# Mutating an antibody Fv against cold shock domain-containing protein E1

The target was a domain-sized piece of cold shock domain-containing protein E1, an animal RNA-binding protein. Its site combined exposed aromatic side chains on β-strands, a short helix and several polar loops.

Target sequence: GSSGSSGLRRATVECVKDQFGFINYEVGDSKKLFFHVKEVQDGIELQAGDEVEFSVILNQRTGKCSACNVWRVSGPSSG

Starting Fv: VH: EVQLQQSGAELVRPGALVKLSCKASGFTSTNIFTHWVKQRPEQGLEWIGWIKPSNGFTIYDPRFRGKASITADTSSNTAYLQLSSLTSEDAAVYYCATEEWTLRYSSFYWGQGTTLTVSA VL: DIQMTQSPSSLFASLGGKVTITCKASQDVYDFVAWFQHKPGKGPRLLIHYGDELQPGIPSRFSGSGSGRDYSFSISNLEPEDIATYYCLQQARSTTFGGGTKLEIK

Here is the predicted structure of the unmutated complex.
């Protein structure tokens, strides 16, 4: 998972629609963080409930955030 | 230098099947998507679908489901568009385009187009 | 199925002037609208990505704006090289081009 430093975040996918979805990650006034399916780095089809790692990118003109460099977590053993 | 080379013009009969190809070279990015676009003289541009060549994941415009099949061969850096049950409505120029995607910007590189003629 | 209604279908403008083209989506497209310039004999050229992100190497006289279902594209300080057909494209649902706007400069 994420180290908790400034680069990577970790949360679950809320939903995926045609070419976009939302991650359960609060940013500013939003309870959810947008992502485009083209940002999924391993090219897999994400589903609601999948745990992902990602970075947050800020559009400086609009103040809106989106996820980038999205990876599905391979899930460590629960052991 | 990024280059895309499409297969040559095709003349086919109604009801037939055709497979068009698009070979790419010169890309350095790993986040690449190959698009197919149809252009008829009076219809403007129509997006058919895209494929992520590295894993074969595809998305189609609903109007082309059942008509078009997009595949890729990573060993040859070639994407394919297969069109089935051809009619006069399928006669068009077909372009491939390779997109290097990022959230804030992307780059598109276009092939020269392949003319498909459907004759009775 | 989502539709992109692009207006106007054609424009006449003067050198040094400004034009604005609009696209209206039938559903929310979450700012995933791109604008392309298309000249005969060439592939389309991407100008604006993600609603308002000017692409590298594209002059700042090109701009995009909008949100939800309503998007605009403007060219200021028109130059002869801007004669082209312009298309919007939504990439949030199925990908859909607008009908195009032919720009002529007189």

Nothing was measured in a lab: every structure and every effect of a mutation was computed. Numbering runs sequentially along each chain rather than by an antibody scheme. Binder residues are labelled heavy or light. Each mutant was built on, and compared with, the best design so far, called the reference.

## CDR-H2, CDR-L3 and the target's loops

Heavy F57Y added a hydroxyl to a CDR-H2 ring that rested against target E45. It was predicted to be a neutral change for binding and was not kept. The tyrosine reached both target I44 and E45, but its hydroxyl made no hydrogen bond to the target.

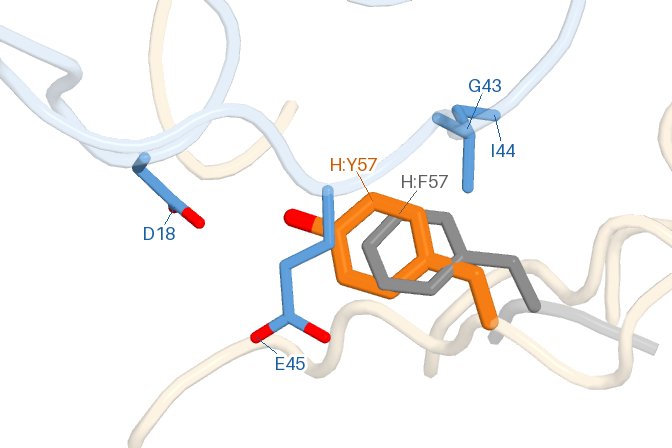
Heavy F57Y beside target G43, I44 and E45, with the old side chain gray, the new one orange and the target blue. The close-ups each come from a single predicted structure, whose polar contacts are dashed; a bond that most other predictions lack is treated as absent in the text.

Light S94R replaced a CDR-L3 serine that only grazed target D18 and Q19. Predicted affinity held steady, so the reference stood. The arginine hydrogen-bonded to target Q19 through its backbone but formed no salt bridge with target D18, and heavy I59 lost contact with target Q19.

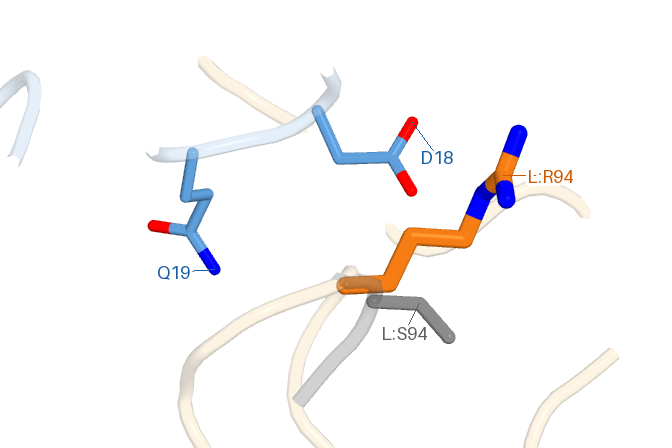
Light S94R beside target D18 and Q19.

Heavy N55S shortened a residue that hydrogen-bonded to the backbone of target D42 and lay against target G43. The substitution enhanced predicted affinity and became the reference. Serine bonded to the backbone of target G43 instead, while heavy W50 gained packing with target Q19 and light R93 with target F20. A smaller polar group may have let this loop sit more snugly.

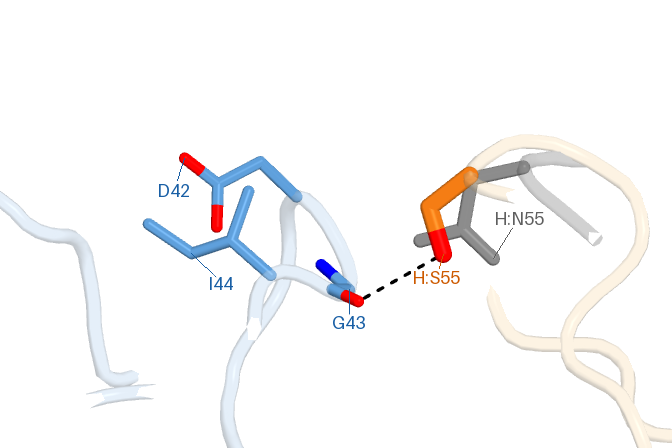
Heavy N55S beside target D42, G43 and I44.

Light S94I put a branched hydrocarbon in place of the serine skimming target D18 and Q19. This mutant probably bound better, by the prediction, and was carried forward. Isoleucine leaned on target D18, plausibly filling space that serine left open and flexible arginine had not used. Light Q91 gained hydrogen bonds to target Q19 and K38, and light D52 met target R61, though heavy W50 lost its new packing.

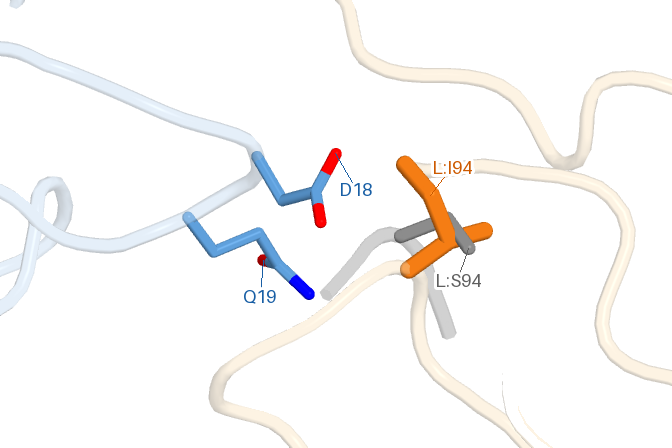
Light S94I beside target D18 and Q19.

## Across both chains

Heavy F33S, heavy S55L and light Y50E came together. Heavy F33 had lain against target K38, heavy S55 had bonded to target G43, and light Y50 had brushed target N59 and S66. The combination was a large predicted setback and was dropped. The complex could not be modelled reliably, so no new contacts could be read and no single mutation blamed.

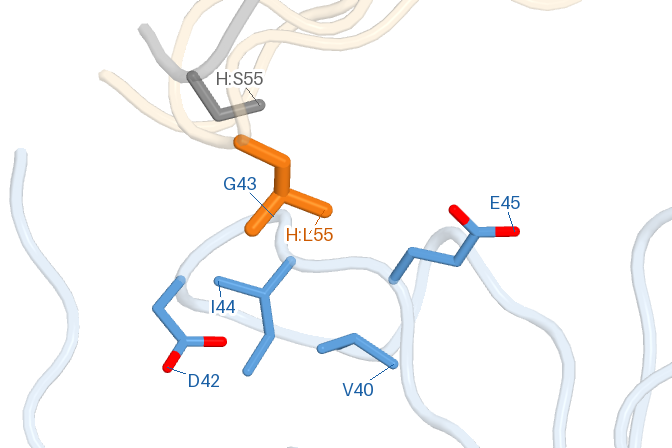
Heavy S55L, laid onto the earlier design's pose, near target D42, G43 and I44.

Light D52G, R93Y and T95N altered a salt bridge to target R61, a contact with target F20 and Q19, and a hydrogen bond to target Q19, respectively. Under these mutations computed affinity went up, and all three entered the reference. Glycine gave up the salt bridge, asparagine kept the hydrogen bond, and tyrosine spanned target D18 and F20 while retaining the backbone bond to Q19. Light A92 also reached target F20, and the light I94 backbone bonded to target D18. Closer CDR-L3 packing may have outweighed the lost ion pair, but the credit could not be divided.

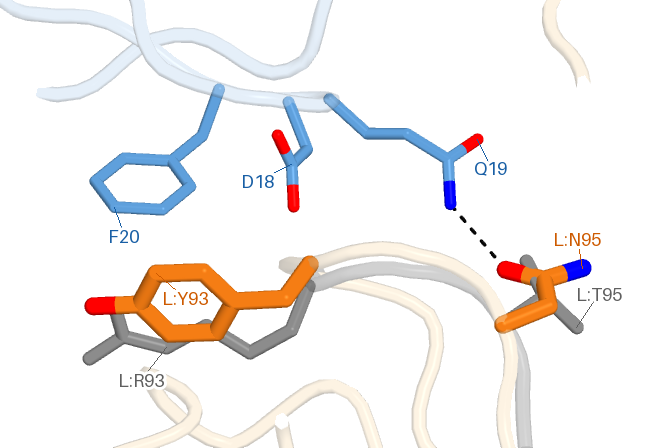
Light R93Y and T95N beside target D18, Q19 and F20.

## CDR-L3 against target D18, Q19 and F20

Light Y93E put an acid in place of the ring spanning target D18 and F20. The substitution reduced predicted affinity and was discarded. Glutamate still touched target F20 but brought like charge near target D18, and the backbone bonds from light 92, 93 and 94 disappeared. New contacts elsewhere apparently did not compensate.

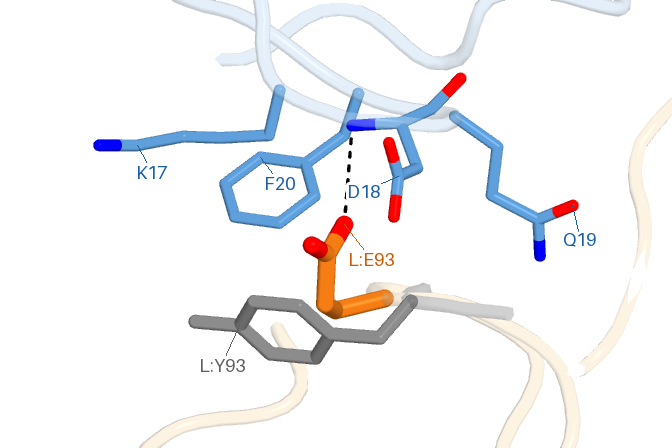
Light Y93E beside target D18, Q19 and F20.

Heavy S55N, light Y93R and light I94S restored starting residues at positions touching target G43, D18 and F20. The mutant was predicted to bind worse and was set aside. Asparagine returned to the target D42 backbone, serine lost the hold on target D18, and arginine lay against target D18 and F20, forming a salt bridge with D18. That bridge did not rescue a combination undoing two individually favorable mutations.

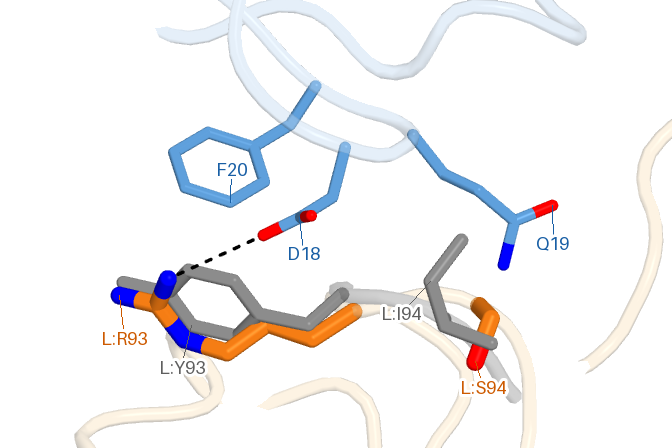
Light Y93R and I94S beside target D18, Q19 and F20.

Light Y93D placed a shorter acid where tyrosine met target D18 and F20. It was a setback for modelled binding, and tyrosine stayed. As with glutamate, the carboxylate sat near target D18 and the same backbone bonds vanished, suggesting repulsion as one contributor.

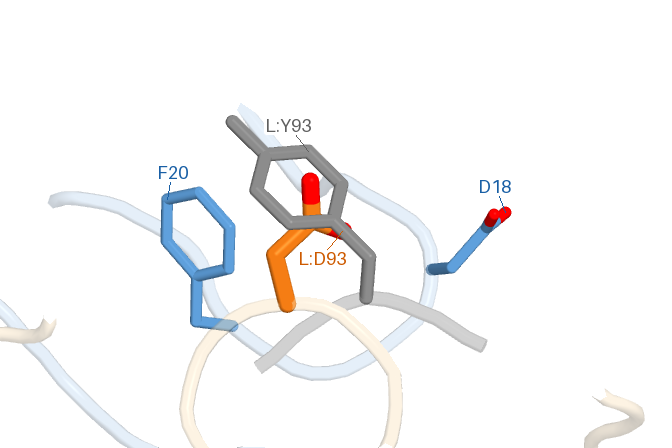
Light Y93D beside target D18 and F20.

Light Y93K put a positive charge at the same contact with target D18 and F20. Predicted affinity went down sharply, leaving the reference unchanged. Lysine touched only target F20 and made no salt bridge, while light A92 lost target F20 and light I94 shifted its backbone bond from target D18 to Q19. Since either charge fared badly, the position probably favored a broad, uncharged ring.

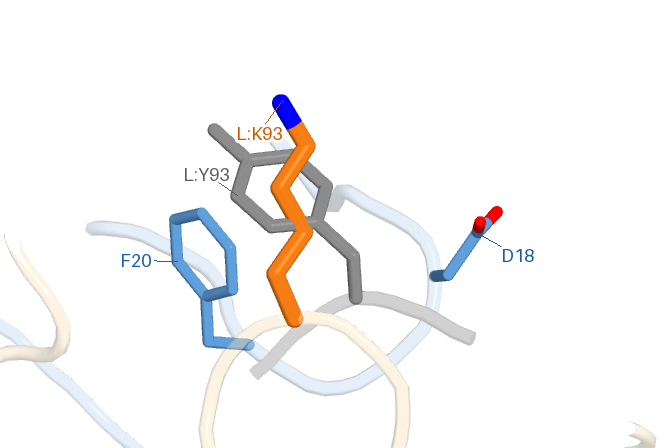
Light Y93K beside target D18 and F20.

## The helix and the strand face

Heavy L103Y enlarged a CDR-H3 residue that touched target I57 and bonded through its backbone to target E39. The substitution was neutral for predicted affinity and was not adopted. Tyrosine kept that bond and exchanged target I57 for packing and a hydrogen bond with target S66, while heavy K52 and S55 lost packing with target G43. The gains and losses may have cancelled.

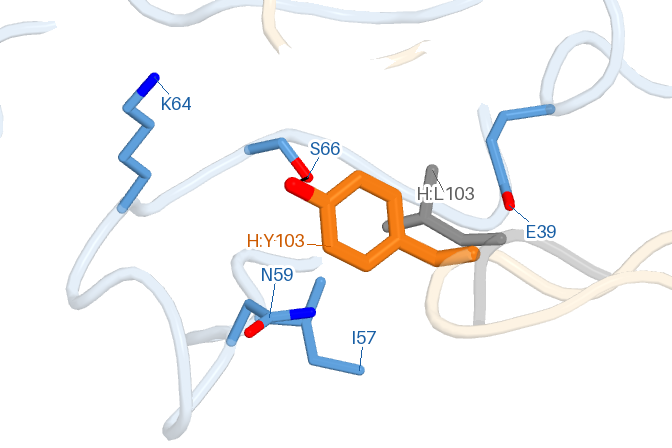
Heavy L103Y beside target E39, I57 and S66.

Heavy H35D changed a histidine at the fringe of target K38. The mutant was expected to bind about equally and was passed over. Aspartate made no lasting target contact, perhaps being too short to reach the lysine.

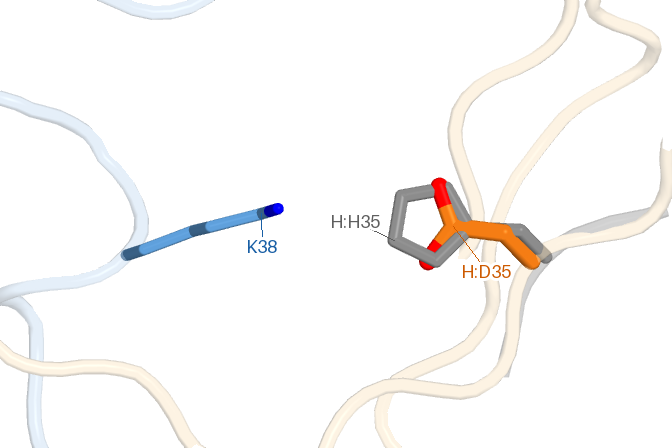
Heavy H35D near target K38.

Light Y50V, E53R and A92F were combined. Light Y50 and E53 had both engaged target N59 and R61, the glutamate by a hydrogen bond and a salt bridge; light A92 had touched target F20 and paired backbones with Q19. The set was a large setback for predicted binding and was dropped. Valine and arginine fell out of contact. Phenylalanine met target F20 and F34 but lost the backbone bond, and light Y30 lost all its aromatic partners. The new ring may have displaced it, though no mutation was isolated.

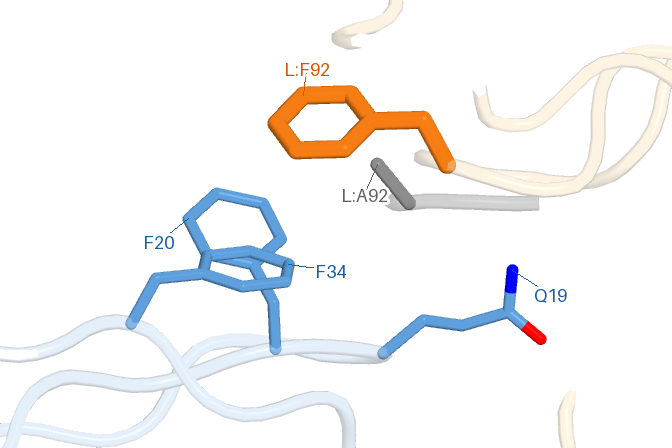
Light A92F beside target Q19, F20 and F34.

Heavy E99D, light E53I and light I94S changed residues that engaged target K38, N59 with R61, and D18, respectively. Computed affinity fell steeply, and the reference stood. Aspartate preserved the salt bridge to target K38, but the new isoleucine made no stable contact and serine traded target D18 for a backbone bond to Q19. The light-chain losses offered a plausible explanation, although the shorter acid could also have contributed.

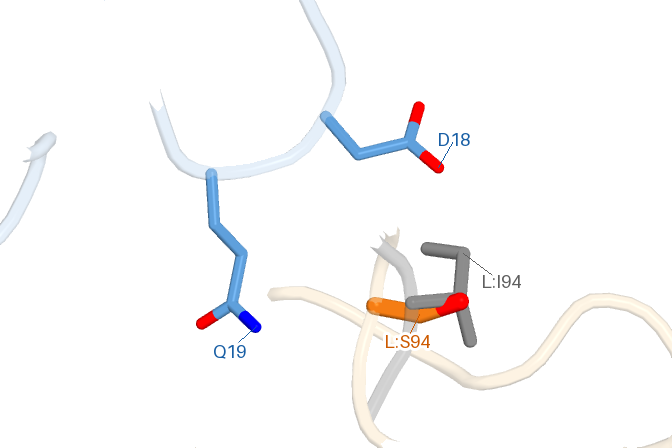
Light I94S beside target D18 and Q19.

Light Y30H shrank a CDR-L1 ring nestled among target F20, F22 and F34. The substitution left predicted affinity about the same and was not kept. Histidine retained target F20 and F34, suggesting that the F22 contact mattered little.

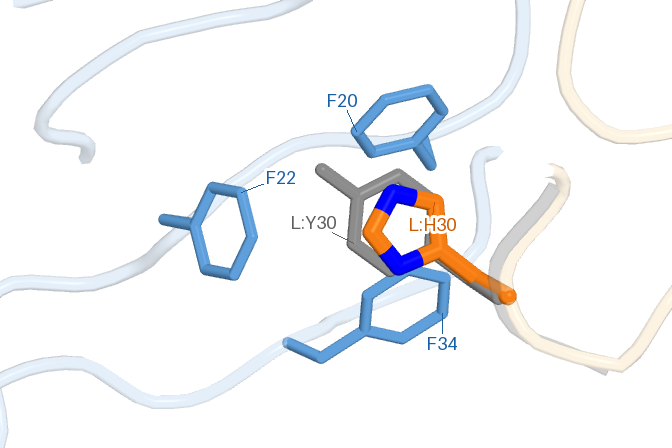
Light Y30H beside target F20, F22 and F34.

Heavy F33I replaced the ring lying along target K38. The mutant probably bound worse, according to the model, and was discarded. Isoleucine still touched the lysine, but heavy N31 and W50 lost their contacts with it. A flat aromatic face may have held the lysine in place better than a branched chain.

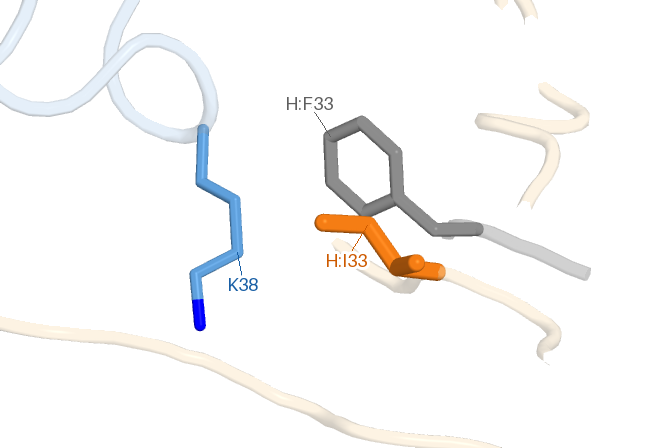
Heavy F33I beside target K38.

Light F32L, E53L and Q91H altered residues contacting target F34 and H36, N59 and R61, and Q19 and H36, respectively. Together they were a predicted setback and were not retained. Light L32 and H91 kept their predecessors' partners, whereas light L53 lost both. Every mutant lacking light E53 had fared worse, though each carried other mutations too.

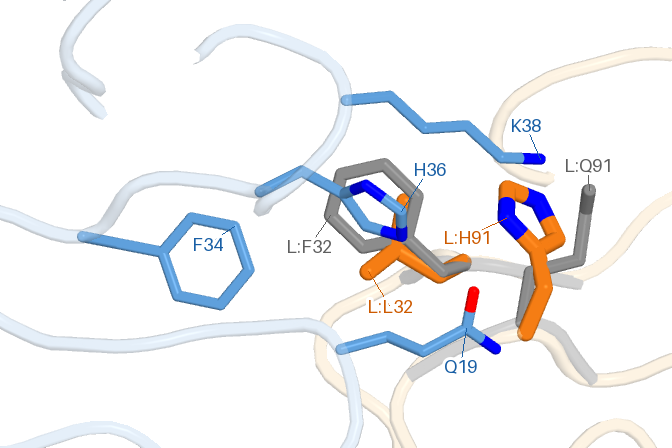
Light Q91H and F32L beside target Q19, F34 and H36.

## The whole interface

The best design carried heavy N55S and light D52G, R93Y, S94I and T95N. It was predicted to bind far better than the starting Fv, with a confidently modelled interface.

Final Fv: VH: EVQLQQSGAELVRPGALVKLSCKASGFTSTNIFTHWVKQRPEQGLEWIGWIKPSSGFTIYDPRFRGKASITADTSSNTAYLQLSSLTSEDAAVYYCATEEWTLRYSSFYWGQGTTLTVSA VL: DIQMTQSPSSLFASLGGKVTITCKASQDVYDFVAWFQHKPGKGPRLLIHYGGELQPGIPSRFSGSGSGRDYSFSISNLEPEDIATYYCLQQAYINTFGGGTKLEIK

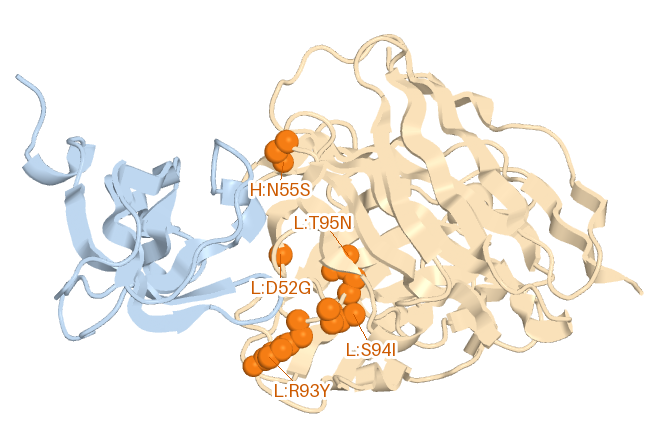
The final complex, with the target pale blue, the binder pale orange and side chains that differ from the start as orange spheres.

The predictions favored close, uncharged packing on target D18 to F20: tyrosine at light 93 and isoleucine at light 94, with CDR-L3 backbone hydrogen bonds intact. They favored serine at heavy 55 against target G43, and phenylalanine at heavy 33 along target K38, which heavy W50, W101 and E99 also surrounded. Target F20, F34 and H36 were covered by rings at light 30 and 32, with histidine tolerated at light 30. Heavy 35, 57 and 103 accepted the replacements tried without predicted benefit.

The predictions argued against charge at light 93 and against replacing the ring at heavy 33. Less certainly, since the evidence came from combined mutations, they favored keeping light 92 small and retaining light E53 opposite target N59 and R61.